Side-chain edits to an antibody Fv directed at a Telluria group phosphotransferase

The target is a phosphotransferase from the Telluria group, and the sequence used may be a single domain of it. The site is a mostly helical surface, together with a loop near the N-terminus. All structures and changes in binding described here are computational predictions, not observations.

Target sequence: MTSVPPSPVFHVIDPAVLLEAAAGNQEIALLLSHTYIDSAPATYARLQQGLQLGDFSAIASQSHALKGMTMLIGAKELTSLLQEMEQAARQRQRLALAEQRLTVLYPAVFEEMQLSIAHSTPGNHA

Starting Fv sequence: VH: QVQLQQSGPELVRPGVSVKISCKGSGYITIYDYFHWVKQSHAESLEWIGVIYLLNGNTNYNQKFKDKATMTVDISSSTAYLELARLTSEDSAIYYCARALSPFTFFNYWGQGTLVTVSS VL: DIVMTQTPKFLLVSAGDKVTITCKASQSIDEFLTWYQQKPGQSPKLLIYYASYRRAGVPDRFTGSGYGTDFTFTISTVQAEDLAVYFCQQLYSNPLTFGGGTKVEIK

Folding the sequences together gives this model.
Amino acid sequence: MTSVPPSPVFHVIDPAVLLEAAAGNQEIALLLSHTYIDSAPATYARLQQGLQLGDFSAIASQSHALKGMTMLIGAKELTSLLQEMEQAARQRQRLALAEQRLTVLYPAVFEEMQLSIAHSTPGNHA
Amino acid sequence: QVQLQQSGPELVRPGVSVKISCKGSGYITIYDYFHWVKQSHAESLEWIGVIYLLNGNTNYNQKFKDKATMTVDISSSTAYLELARLTSEDSAIYYCARALSPFTFFNYWGQGTLVTVSS
Amino acid sequence: DIVMTQTPKFLLVSAGDKVTITCKASQSIDEFLTWYQQKPGQSPKLLIYYASYRRAGVPDRFTGSGYGTDFTFTISTVQAEDLAVYFCQQLYSNPLTFGGGTKVEIK
């Protein structure tokens, strides 16, 4: 008698949105997932640097770039936050509360993306 | 996916130093953070500090600042913990762990490195 | 330092029992609390982060809740494989302190 593996529960991403963007093609959806994993950290690091330096132009541009990535993976809450940050930065408005929310949401989204790849890969870690 | 492979056990005399390693593989990036944790016994975990792989910036638990030195080698995705002037109180299992930000959850852990200090 | 007071220190239970573990922080840590499971001979394993986010792949019998200073971790129907030491950890400020642990044993 074998235990049933637990079903993944995703709180901050929606893999169905990504699969729809891939026109139902699981192999393309997986490729897009890896593209997020490969690209998002550099954009997030530049966004964090902009926040640390008070560089509103960088905050706006990096929020916009990261938002484009998060839309594809169904990360609605993070996408909305990045839209808010982009707008606030263009108006040179205070970002402290949004920055705090970002430090919660970005790591959660990235963690779930890594686990979604692991759960969708046949033969797991060959 | 992400794997953290630590160096093997160390048996040493008091007063020497040891340097243990933690090699990340899989989906490790240069934007990852490595934490070090000491486990003295089954119900005692202590955070030593965190180091940023990209630039080697560190943040130490003050308790360990004079005992521990953390470094990284970005080209090999390897973090190091050096423990100085060992005493029997330094005998423990030392873990590395990976996080995506300096103060966020540790989603992957190494297997641990046993350090035993005996006279 | 933020002190994490974890209770109880030890539980001996039967399979099917509900397990409840609490952590109390000496000051508000908002939602920045994690729960780890450490089975005998293994490294810690992340179960729950941000107080209530169950990691994908963790069985739904494991839950967490709380905000501020009072946090609860629950195993709704404990199973033999849940024999472990459970730890909370605050990630609000340096040093990133752990609770004292709860050893759960199954009769």

Numbering runs sequentially along each chain and follows no antibody scheme. In the starting model, CDR-H3 lies against target P107, F110 and E111, CDR-H1 meets target H34, P41, A42 and A45, and CDR-L2 extends from target V104 to the loop around H11. Each variant is made from, and compared with, the template, meaning the best design up to that point.

Variant 1. As a result of heavy-chain L100M, predicted affinity increases greatly. This CDR-H3 leucine packs on target P107 and F110, and methionine keeps both while also reaching Y106. The pose shifts, and heavy-chain S101 gains hydrogen bonds to target Y44 and the T103 backbone, although heavy-chain R98 loses its bond to target Q114 and some packing is lost elsewhere. A longer, flexible, nonpolar side chain probably fits this aromatic patch better and lets the loop settle. L100M is carried forward.

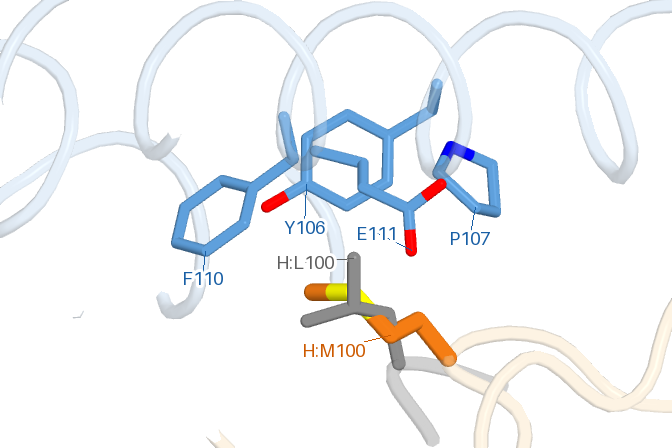
Heavy-chain L100M beside target Y106, P107, F110 and E111, with the old side chain gray, the new one orange and target residues blue, as in all close-ups. The close-ups each come from a single predicted structure, whose polar contacts are dashed; only those that persist from model to model count as bonds in the text.

Variant 2. Once heavy-chain F105M is introduced, the modelled interaction with the target weakens. The CDR-H3 phenylalanine covers target V104, P107 and A108, whereas methionine reaches only P107 and A108. Hydrogen bonds from heavy-chain N107 to target E111 and from light-chain Y50 to target R101 also disappear. A broad ring seems to cover these small nonpolar residues better than a narrow chain does. The template keeps F105.

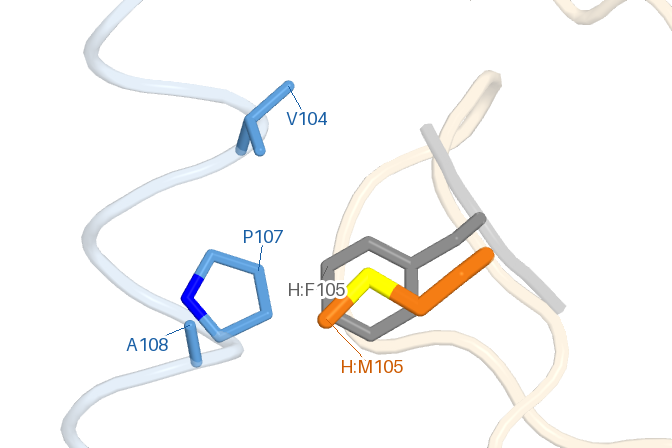
Heavy-chain F105M with target V104, P107 and A108.

Variant 3. The predicted interface for heavy-chain M100P is far worse than that of the template. Proline retains target P107 but loses Y106 and F110. The pose shifts and heavy-chain S101 loses its hydrogen bonds to target Y44 and T103, which new contacts from heavy-chain Y27 do not offset. Proline is probably too short for the patch and may also constrain the loop backbone. M100 stays.

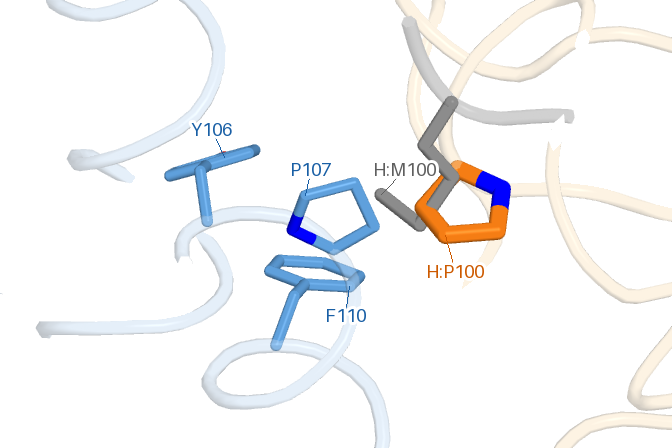
Heavy-chain M100P with target Y106, P107 and F110.

Variant 4. Bearing light-chain Y53F and R54L, both in CDR-L2, the binder is predicted to bind less strongly. Y53 packs on target V12 and E77 and hydrogen-bonds to E77, while phenylalanine, lacking the hydroxyl, only grazes them. R54 has little contact with target H11, but leucine packs on it and forms a backbone hydrogen bond. Light-chain Y50 also loses its hold on target R101. The missing bond to E77 is a plausible cause, although the paired edits cannot be separated here. Neither is kept.

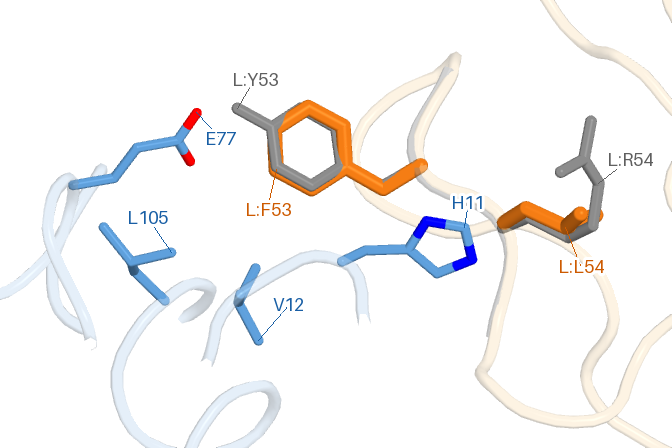
Light-chain Y53F and R54L with target H11, V12, E77 and L105.

Variant 5. With light-chain Y49R, predicted affinity falls sharply. This framework tyrosine packs on target V104 and A108. Arginine keeps A108 and forms a salt bridge with target E112, but it gives up V104, and neighboring light-chain Y50 stops packing on target R101. The salt bridge and small packing gains elsewhere apparently cannot repay the replacement of a ring by a charge on this nonpolar surface. The template is unchanged.

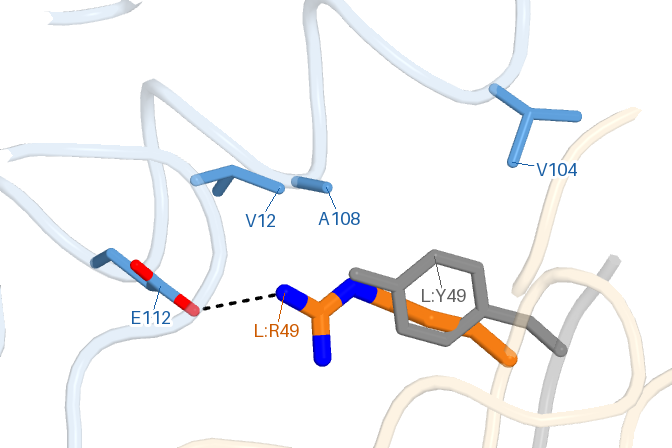
Light-chain Y49R with target V12, V104, A108 and E112.

Variant 6. Once heavy-chain P102E is introduced, the computed interaction weakens. The CDR-H3 proline only brushes target Q48, and glutamate finds no stable partner. So small a change in contacts does not explain the result, though proline may help hold the shape of the loop. P102 is retained.

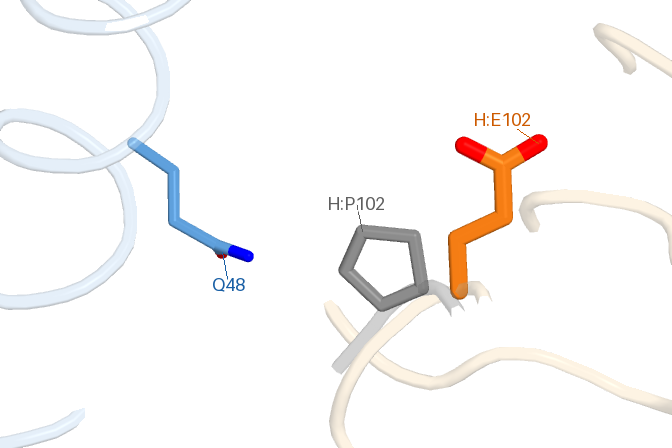
Heavy-chain P102E with target Q48.

Variant 7. For heavy-chain M100Y, the modelled interface is much worse than the template's. Tyrosine keeps target P107 and F110 and adds packing and hydrogen bonds to E111 and Q114, but it loses Y106. The pose shifts, and heavy-chain S101 and T104 both lose their bonds to the target T103 backbone. The bulky ring appears to gain its own contacts at the expense of the rest of CDR-H3. Of the residues tried here, only methionine reaches target Y106, and it stays.

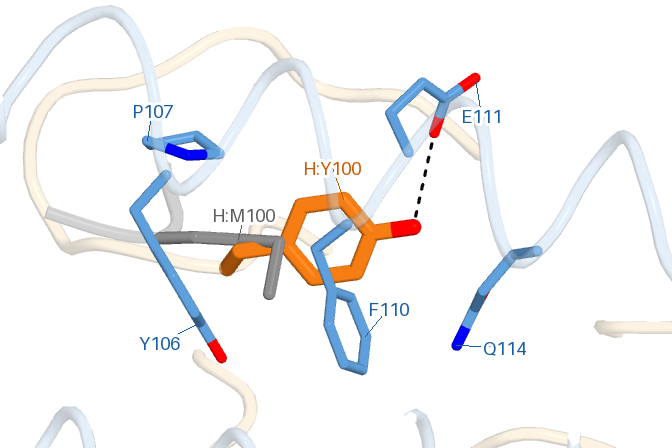
Heavy-chain M100Y with target Y106, P107, F110, E111 and Q114.

Variant 8. Carrying light-chain R54S, the binder is expected to bind with about the same strength. Arginine and serine alike make only glancing contact with target H11, which suggests that this side chain contributes little. The template keeps R54.

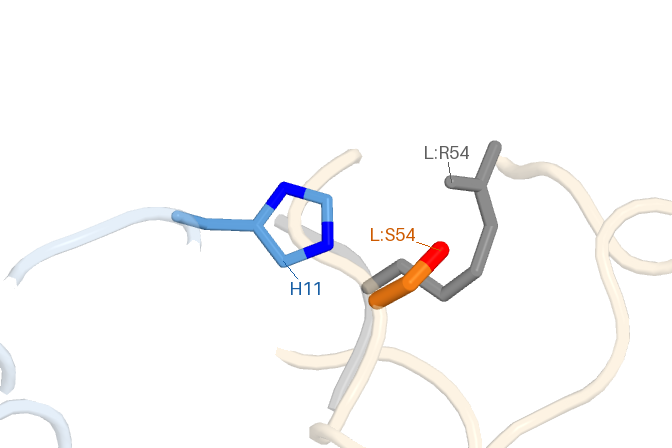
Light-chain R54S with target H11.

Variant 9. As a result of light-chain L91I, predicted affinity increases. The CDR-L3 leucine lightly touches target Q100, and isoleucine lightly touches both Q100 and V104. Elsewhere, light-chain A56 gains packing on target L115. These modest changes do not clearly explain the gain, although branching closer to the backbone may adjust how the nearby loops sit. L91I joins the template.

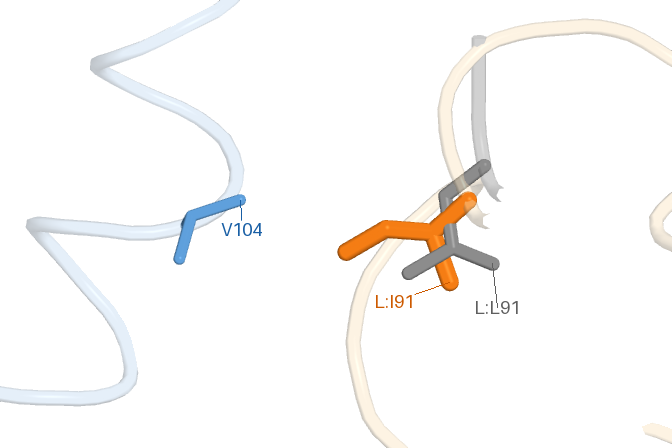
Light-chain L91I with target V104.

Variant 10. Once heavy-chain F103I and light-chain E31Q are introduced, the predicted interaction strengthens. In CDR-H3, F103 hardly meets target T103, whereas I103 bonds to it through its own backbone. Light-chain position 31, in CDR-L1, has no lasting target contact before or after. Heavy-chain Y27 and light-chain F32 and Y53 gain packing on target Q114, L97 and E77, respectively, while light-chain R55 and A56 lose packing on target E111 and L115. The smaller side chain may let CDR-H3 approach more closely, and removing a charge may also help, but neither edit is tested alone. Both are carried forward.

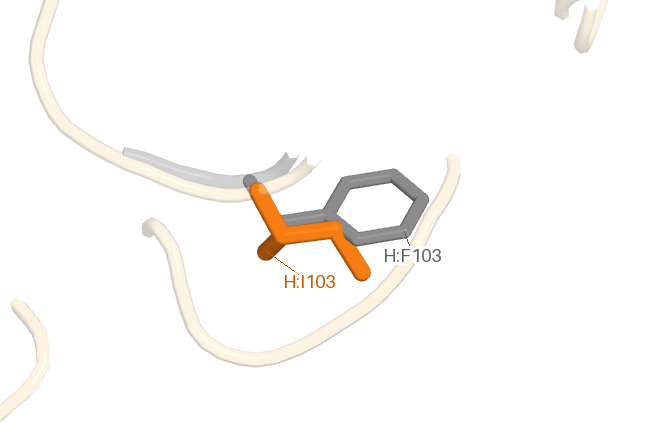
Heavy-chain F103I and light-chain E31Q, with no target residue near enough to be drawn.

Variant 11. The predicted interface for heavy-chain Y27H is about equal to that of the template. The CDR-H1 tyrosine hydrogen-bonds to the backbone of target I37 and packs on I37, F110 and Q114. Histidine keeps only the packing on Q114, so the other contacts seem to carry little weight. The edit is not adopted.

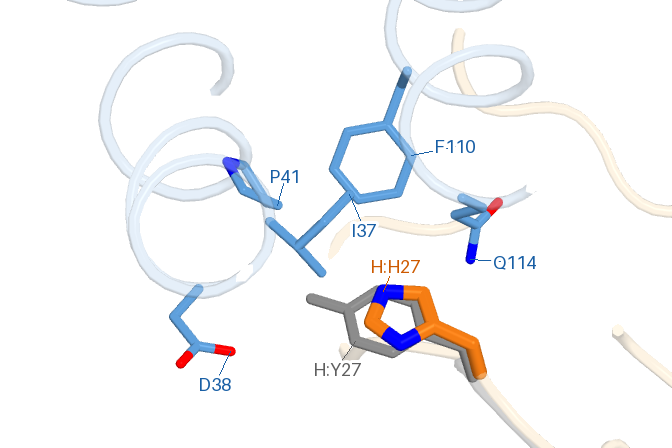
Heavy-chain Y27H with target I37, D38, P41, F110 and Q114.

Variant 12. Bearing heavy-chain Y27M, the binder has essentially unchanged predicted strength. Methionine also gives up target I37 and F110, but it packs on Q114 and makes a backbone hydrogen bond to it. The position appears tolerant, with Q114 the partner common to every residue tried. Y27 remains.

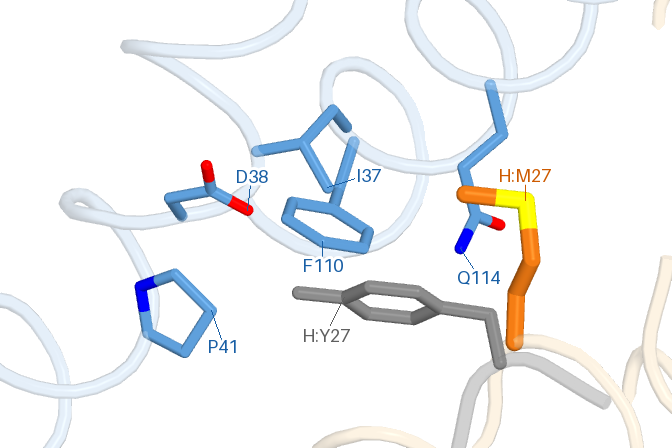
Heavy-chain Y27M with target I37, D38, P41, F110 and Q114.

Variant 13. With light-chain Y53D, computed affinity decreases steeply. The tyrosine's packing on target V12 and E77 and its hydrogen bond to E77 vanish, and aspartate makes no steady contact in their place. The pose shifts, and distant packing is lost, including that of heavy-chain M100 on target Y106. A short acidic side chain probably cannot span the gap and is repelled by E77. The template keeps Y53.

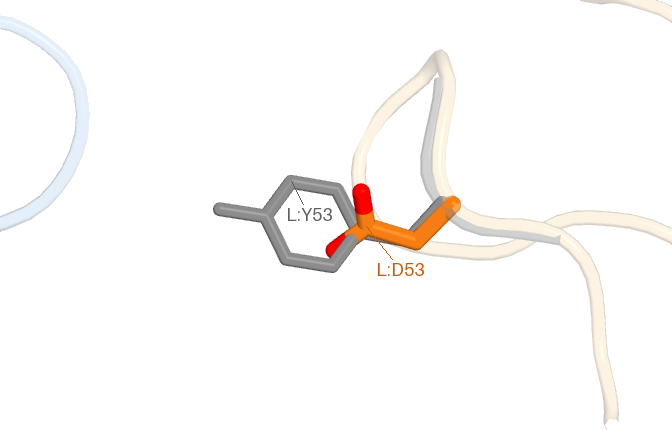
Light-chain Y53D, with the old binder laid onto the new pose and no target residue near enough to be drawn.

Variant 14. Once light-chain Y53R is introduced, the modelled interaction persists about unaltered. Arginine trades the tyrosine's packing and hydrogen bond for a salt bridge with target E77, and light-chain R55 regains packing on target E111. Read alongside the phenylalanine and aspartate variants, this suggests that the position needs a long side chain able to donate a hydrogen bond to E77. The template is unchanged.

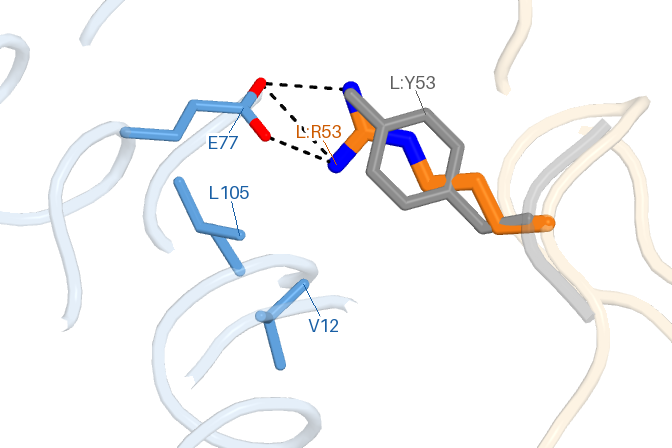
Light-chain Y53R with target V12, E77 and L105.

The best design overall is variant 10, which carries heavy-chain L100M and F103I and light-chain E31Q and L91I. It is predicted to bind far better than the starting Fv, and its interface is modelled with confidence.

Final Fv sequence: VH: QVQLQQSGPELVRPGVSVKISCKGSGYITIYDYFHWVKQSHAESLEWIGVIYLLNGNTNYNQKFKDKATMTVDISSSTAYLELARLTSEDSAIYYCARAMSPITFFNYWGQGTLVTVSS VL: DIVMTQTPKFLLVSAGDKVTITCKASQSIDQFLTWYQQKPGQSPKLLIYYASYRRAGVPDRFTGSGYGTDFTFTISTVQAEDLAVYFCQQIYSNPLTFGGGTKVEIK

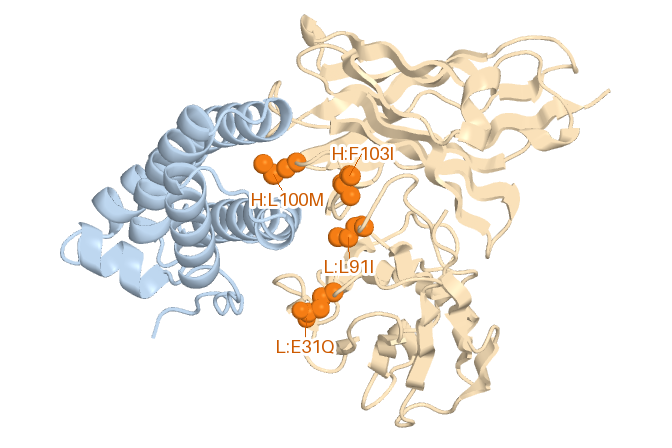
The final complex, with the target pale blue, the binder pale orange and the side chains that differ from the start shown as orange spheres.

For this target, the predictions favor close nonpolar packing along the helix running from T103 to F110, with polar contacts around it. Heavy-chain 100 is best served by a flexible methionine against target Y106, P107 and F110, in a pose that lets heavy-chain S101 and T104 bond to the target T103 backbone. Aromatic rings are favored at heavy-chain 105 and light-chain 49, over target V104 and A108, and tyrosine or arginine at light-chain 53, facing target E77. Isoleucine at light-chain 91 helps, as does heavy-chain I103 paired with light-chain Q31, while heavy-chain 27 and light-chain 54 appear permissive. The models disfavor proline or tyrosine at heavy-chain 100, acidic residues at light-chain 53 or heavy-chain 102, and new polar contacts that come at the cost of the central packing.